Scientist: What surface does the binder cover on this target, a cupin domain-containing protein from Sphingomonas?

Colleague: It lies across several strands and their neighboring loops, where aromatic rings and prolines mix with charged side chains. All the structures and binding outcomes we discuss are computed by a structure prediction model, not measured.

Scientist: Here is the target: MRIFGLMAACALATSASAQTDPTAFAKSAEVKAMVASMAHDIKPTEEMLYRPLLAQAPYTVAIEYWVKPKQAASHLKEAEFVTVLEGSGTLVSGGTLKNAHHWYDETDGGEIVGGTTRALKPGDTFFVPEGTPHWFGIDGGKLVMLTMHVPRPAH

And here is the starting design, an 82-residue minibinder: SLEKRLKKKFRKFFKKVFKDNPQIKFLLDFVDYQVDRFIEEFGDDEDKLTLEEFIKFLSGYSSFRNFLSSNSKSVKDLLKEI

Structure prediction before any mutation:
């Protein structure tokens, strides 16, 4: 029964066919199957799962299945495009991070000061520029997002 | 060539760490892409073209860190596996 969800995710347009049509594509049923498998697989100790759905280097489109908040973050090397697929939550974004831990090109933890709070529901869509603090709250059990991290171009 | 040699070396490591992971192809495609950027950024210093420095380079991408954590790994776990 769980194998069907994994088989659908593993069967998405593998790179073997990409040379004649480079479009990465997933049917809505495949997206729903991946979300269902993530709901099944997430452990009580986990805040979220991240699973790639489509790859078109350097871009990876992924599903993020969140059930508990994590610490606030800021990513210096990438922006993030998001649309909400399921559930509901809260986005706090912008401002500055206070009392955060800096590690390589990431800034994690602390508190967002001066940010904007937005409720999130299915269909809501946003873009978090590089270096922008953000945090997700979870309402009603889950927040499921389709995401693409947009790496800064090499120069 | 340098990029082919590094891609072979770095893919081998990630294949070992994530053996039997059904999502390994996405990670390896990411690794291949990022080797080129790693060489572009650090290629003037061949002493920095190591697996340790590559893992540190990748750690600056939240998608990489999220992939690791969703597979019960951290950057520190990877560094210990070298």

What happens with F57→Q + S62→N + S70→I, in the binder's helices 3 and 4?

Colleague: That candidate is predicted to bind more weakly than the start, which remains our reference, the best design so far. Q57 gains hydrogen bonding to target K77, but N62 loses the serine's contact with target H75 and its side-chain bond to E78. I70 touches target P52, giving up a hydrogen bond to the Y50 backbone. The binder also moves, so blame is hard to assign.

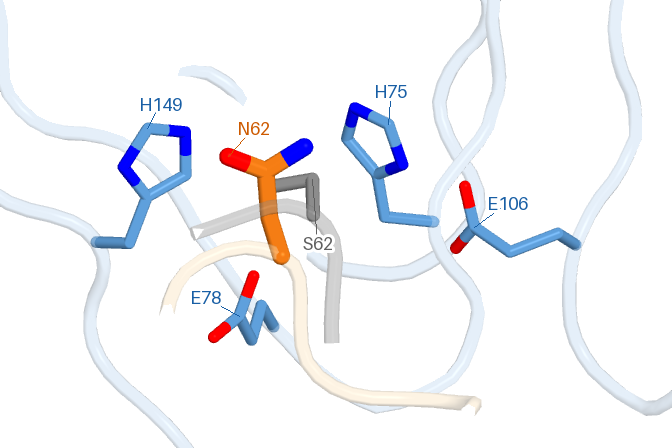
Binder S62→N near target H75, E78, E106 and H149, with the old side chain gray, the new one orange and target residues blue. The close-ups each come from a single predicted structure, whose polar contacts are dashed; the description keeps to bonds found in a majority of the models.

Scientist: What about S70→Y + S72→Q, the latter in the loop after helix 4?

Colleague: Predicted binding is about the same, and the reference stays. Y70 spreads over target Y50, R51 and P52 but loses the bond to the Y50 backbone, while Q72 makes no lasting contact. The added packing may simply offset the lost bond.

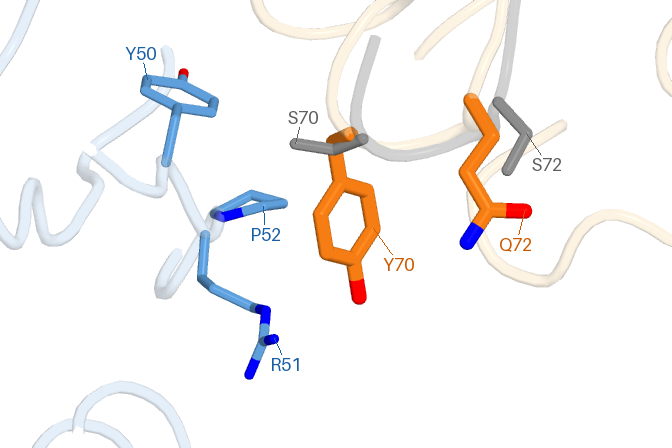
Binder S70→Y + S72→Q near target Y50, R51 and P52, with the old binder laid onto the new pose.

Scientist: And Q23→L, in the loop before helix 2, with K56→R in helix 3?

Colleague: It is predicted to bind more weakly, so neither is kept. L23 only grazes target R51 and P52, much as the glutamine does, and R56 rests against target Y104 like the lysine. Such similar contacts don't explain the drop.

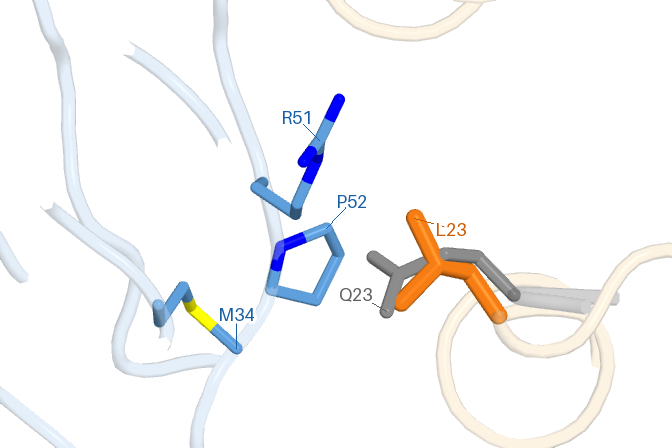
Binder Q23→L near target M34, R51 and P52.

Scientist: How does Q23→D + N66→Y do, with position 66 in helix 4?

Colleague: This one is predicted to bind more tightly and becomes the reference. D23 settles against target P52. Binder Y66 keeps the asparagine's contacts with target M48 and Y50 and extends to E64, W66 and K70. A broad ring plausibly fills this partly aromatic patch better than a small amide, though either replacement could contribute.

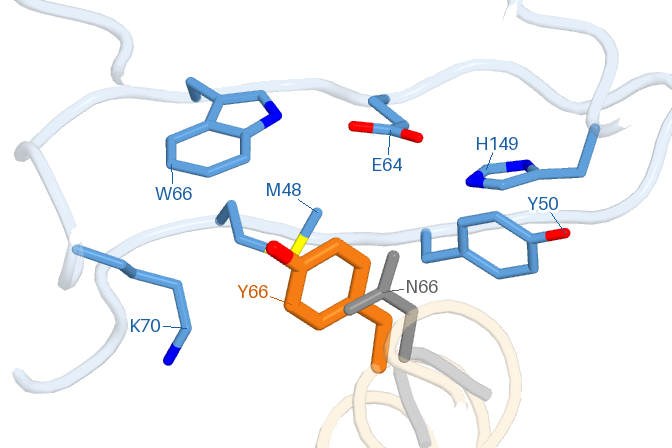
Binder N66→Y among target M48, Y50, E64, W66, K70 and H149.

Scientist: Suppose we take E40→Q in helix 2 and F67→E in helix 4.

Colleague: The prediction is for much weaker binding, and both are dropped. Q40 lets go of target H155. Where binder F67 lies against target Y50 and P52, the glutamate hardly reaches P52, and the binder repositions. A carboxylate is probably a poor partner for those rings.

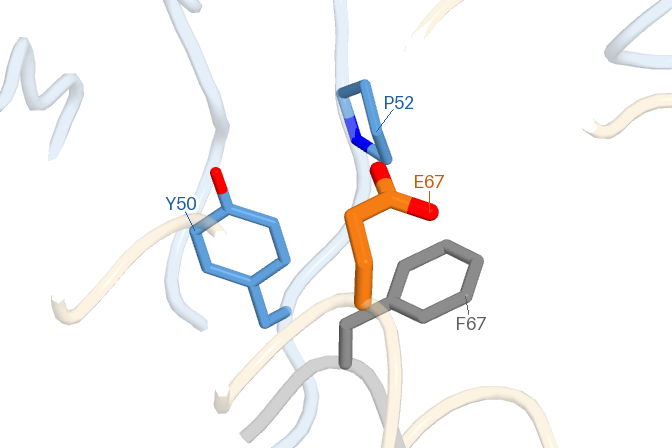
Binder F67→E beside target Y50 and P52.

Scientist: What does D23→L + G60→R give, with the arginine in helix 3?

Colleague: It is expected to bind more weakly, leaving the reference in place. L23 still touches target P52. R60 forms a salt bridge with target D105 but sits near the like-charged K77, and binder E41 loses its own bridge to that lysine. The new charge pair may cost more than it brings.

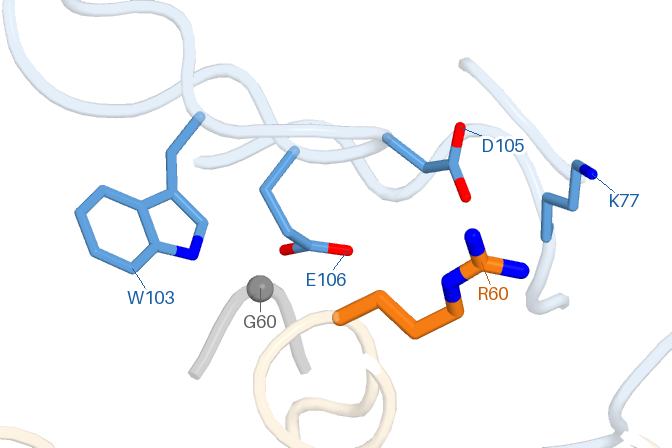
Binder G60→R near target K77, W103, D105 and E106.

Scientist: And R37→Y, in helix 2, together with F67→R?

Colleague: That pair is predicted to bind more weakly and isn't carried forward. Y37 lies along target P153 and A154 but lacks the arginine's hydrogen bond to the R152 backbone. R67 keeps target Y50 and loses P52. Either loss could matter.

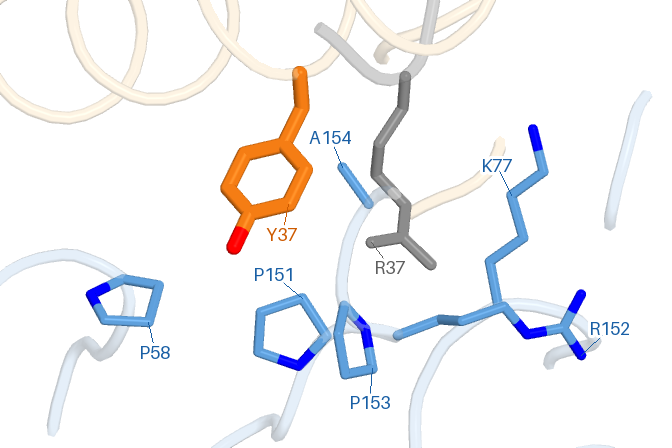
Binder R37→Y near target P58, K77 and the stretch from P151 to A154.

Scientist: How about D23→V + R37→E + K56→Y?

Colleague: The model has it binding more weakly, so the reference holds. V23 comes away from target P52, and Y56 just preserves the contact with target Y104. E37 only skims target P153, and its carboxylate cannot donate a hydrogen bond to the R152 backbone as arginine does, which may be part of the cost.

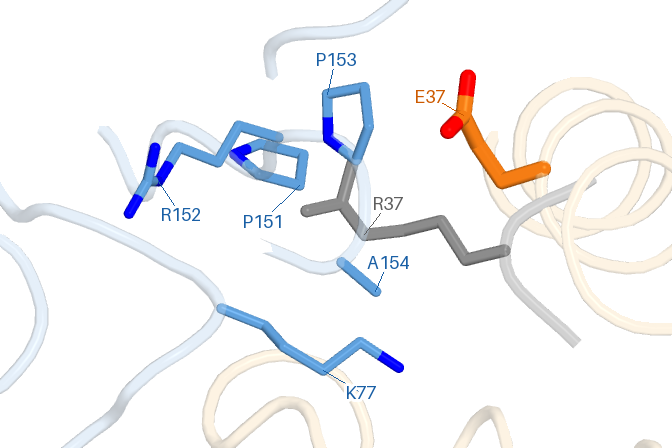
Binder R37→E near target K77 and the stretch from P151 to A154.

Scientist: What comes of Y61→S + S63→Q, in the loop before helix 4 and in that helix?

Colleague: Predicted binding is essentially unchanged, and neither is adopted. S61 gives up the tyrosine's contact with target E78 and its hydrogen bond to D105. The longer Q63 hydrogen-bonds to target Y50 while still touching H149. A loss and a gain may be cancelling.

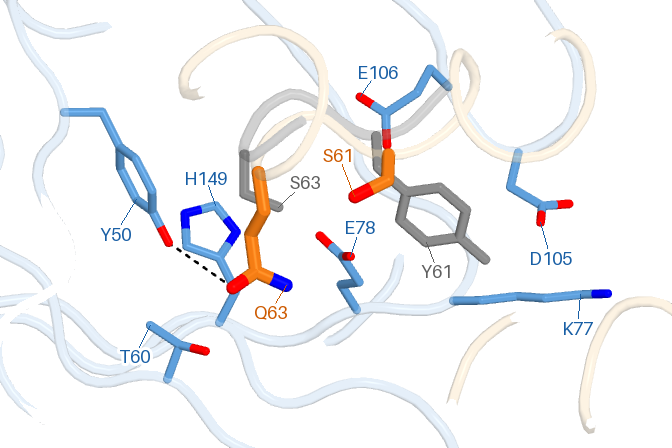
Binder Y61→S + S63→Q near target Y50, T60, K77, E78, D105, E106 and H149.

Scientist: And E53→D + G60→A in helix 3, combined with S63→Q?

Colleague: This candidate is predicted to bind more tightly, and all three enter the reference. D53 has no persistent contact, and Q63 again bonds to target Y50. A60 nestles against target W103 and Y104, where glycine offers little, and binder F57 now meets Y104 too. A methyl group may suit these rings while steadying the helix, but no replacement is isolated here.

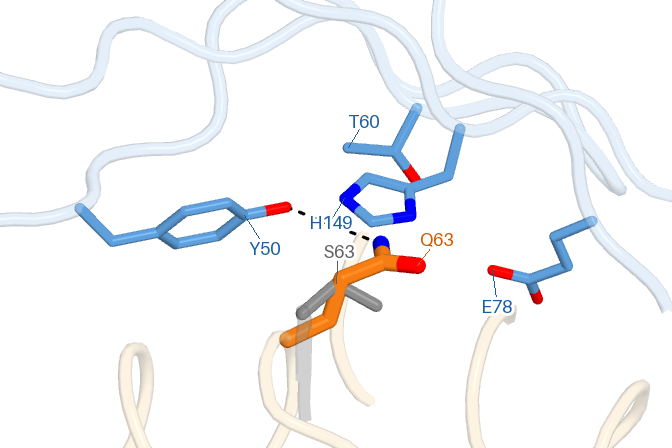
Binder S63→Q near target Y50, T60, E78 and H149.

Scientist: What is the effect of Y61→M + Y66→H?

Colleague: The design is predicted to bind more weakly, so both tyrosines stay. M61 only brushes target E106, which the tyrosine leans on. H66 retains target M48 and Y50 but no longer reaches W66 or K70, suggesting that the smaller ring covers too little.

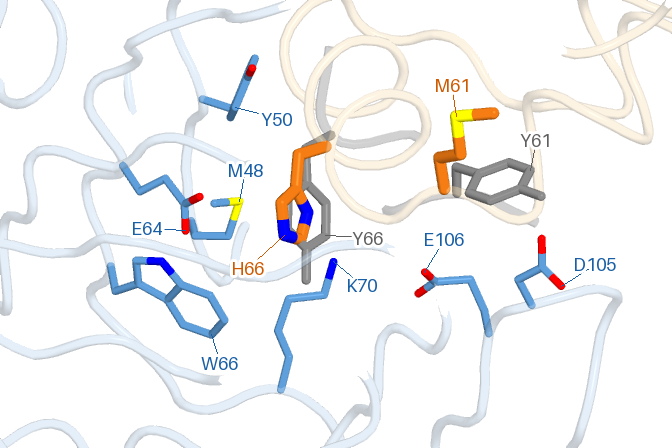
Binder Y61→M + Y66→H near target M48, Y50, E64, W66, K70, D105 and E106.

Scientist: And F57→T + F67→T?

Colleague: That is predicted to bind much more weakly and is set aside. T57 loses target Y104, while T67 loses target P52 and scarcely meets Y50. The binder shifts, and its F26 leaves target Y50 and T60. The phenylalanines may help hold it in position, which a short threonine seems unable to do.

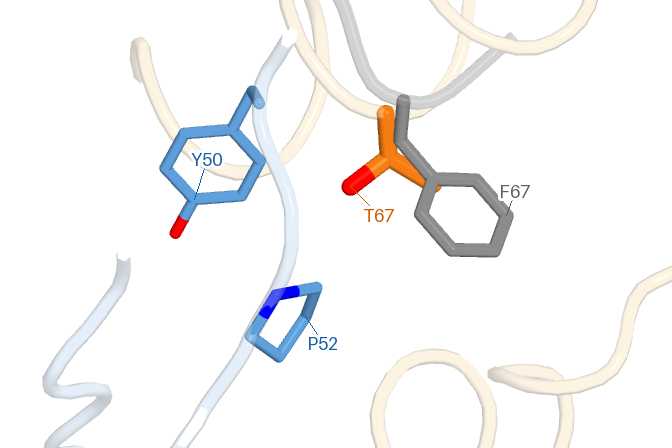
Binder F67→T beside target Y50 and P52.

Scientist: What about K56→D with K73→F, in the loop after helix 4?

Colleague: The pair is predicted to bind more tightly, giving a new reference. Binder K56 has no stable contact at this stage, whereas D56 rests against target Y104 and hydrogen-bonds to it. A short acceptor seems to suit that tyrosine. Position 73 stays off the target before and after, though an indirect effect is possible.

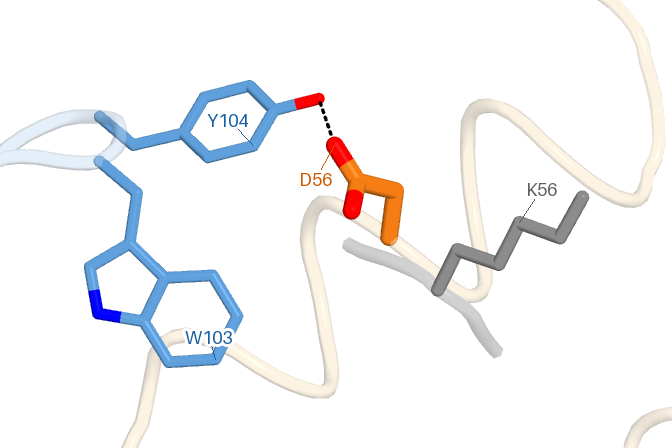
Binder K56→D beside target W103 and Y104.

Scientist: How does D29→S, in helix 2, fare with S62→Q?

Colleague: It is modelled as binding more tightly, and both are carried forward. S29 grazes target A57 just as the aspartate does. Binder S62 by now hardly touches target H75, but Q62 contacts it and forms a hydrogen bond. Binder Q63 also trades its bond to target Y50 for one to E78. Reach may matter, since the shorter asparagine misses H75 in its own candidate.

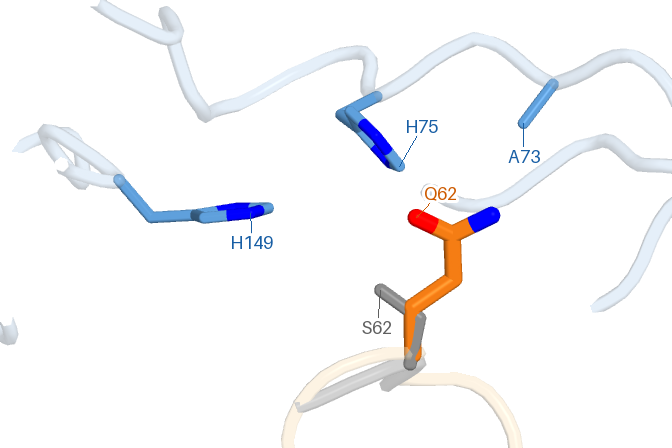
Binder S62→Q near target A73, H75 and H149.

Scientist: And D56→A + A60→G?

Colleague: Together they are predicted to bind more weakly, so the reference stands. A56 loses the hydrogen bond to target Y104, although it touches both Y104 and W103 and makes a backbone bond to W103. G60 largely loses the alanine's contact with target W103 and E106. Trimming these side chains probably loosens the fit of helix 3.

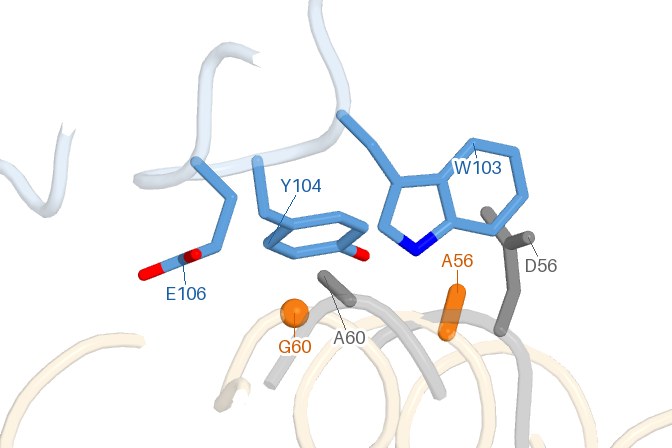
Binder D56→A + A60→G near target W103, Y104 and E106.

Scientist: What happens with F26→Y, in helix 2, and Y66→V?

Colleague: The model expects it to bind much more weakly, and neither is retained. Y26 keeps target P52 but exchanges Y50 and T60 for A55, perhaps because its hydroxyl fits poorly. V66 picks up target L49 but loses K70, and binder Q62 detaches from target H75. The damage could come from either site.

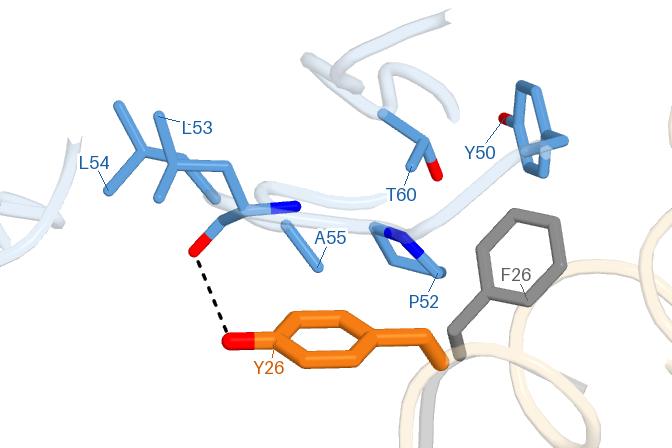
Binder F26→Y near target Y50, P52, L53, L54, A55 and T60.

Scientist: And E40→D + E41→P in helix 2, along with Y61→W?

Colleague: That candidate is predicted to bind far more weakly, and the reference is unchanged. The shorter D40 loses target H155. P41 removes the salt bridge to target K77 and may distort the helix. W61 extends its contact from target E106 to E78 and D105, but binder R37 loses its bridge to D105.

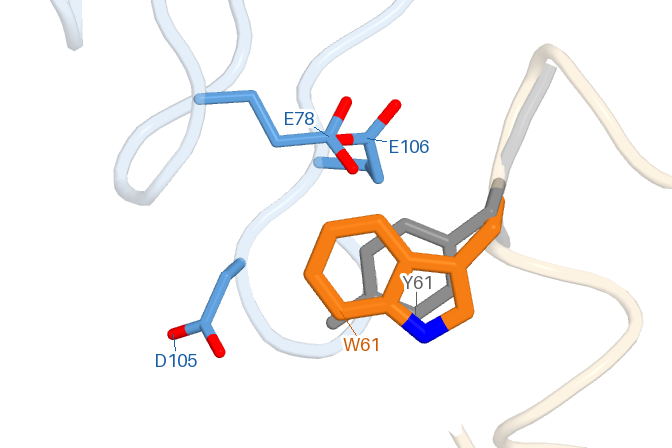
Binder Y61→W near target E78, D105 and E106.

Scientist: Which design comes out best overall?

Colleague: The one carrying Q23→D + D29→S + E53→D + K56→D + G60→A + S62→Q + S63→Q + N66→Y + K73→F. It is predicted to bind much more tightly than the start, with a confidently modelled interface.

Its sequence is: SLEKRLKKKFRKFFKKVFKDNPDIKFLLSFVDYQVDRFIEEFGDDEDKLTLEDFIDFLSAYQQFRYFLSSNSFSVKDLLKEI

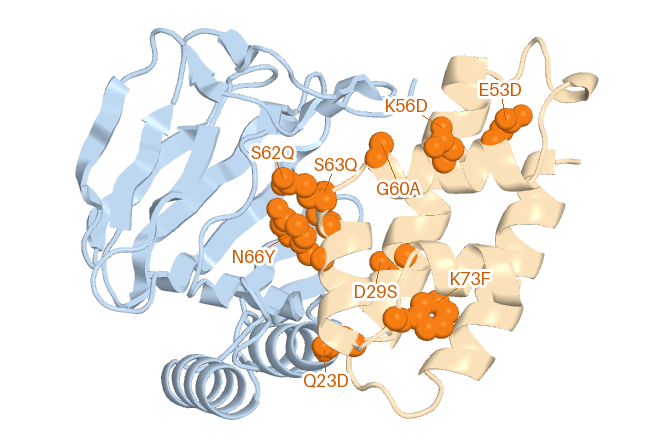
The whole final complex, with the target pale blue, the binder pale orange and side chains that differ from the start as orange spheres.

Scientist: So what does this target want from a binder?

Colleague: The predictions favor aromatic cover for the target's strand from M48 to P52: phenylalanines at binder 26 and 67, and tyrosine at 66. Beside them, binder S70 bonds to the target's Y50 backbone and D23 pairs with target R51.

Around target W103 and Y104, they favor a short acceptor at binder 56, phenylalanine at 57 and alanine at 60, with binder R65 lying against W103 and bridging to D108. Glutamines at binder 62 and 63 suit the polar group of target H75, E78 and H149. Along helix 2, binder Y33 and E40 contact the target's C-terminal stretch, while R37 and E41 pair with target D105 and K77.

The predictions argue against charged or small residues at binder 67, a smaller side chain at 66, aliphatic residues at 23, arginine at 60 and proline at 41. Since the replacements all come in combinations, each preference is an inference.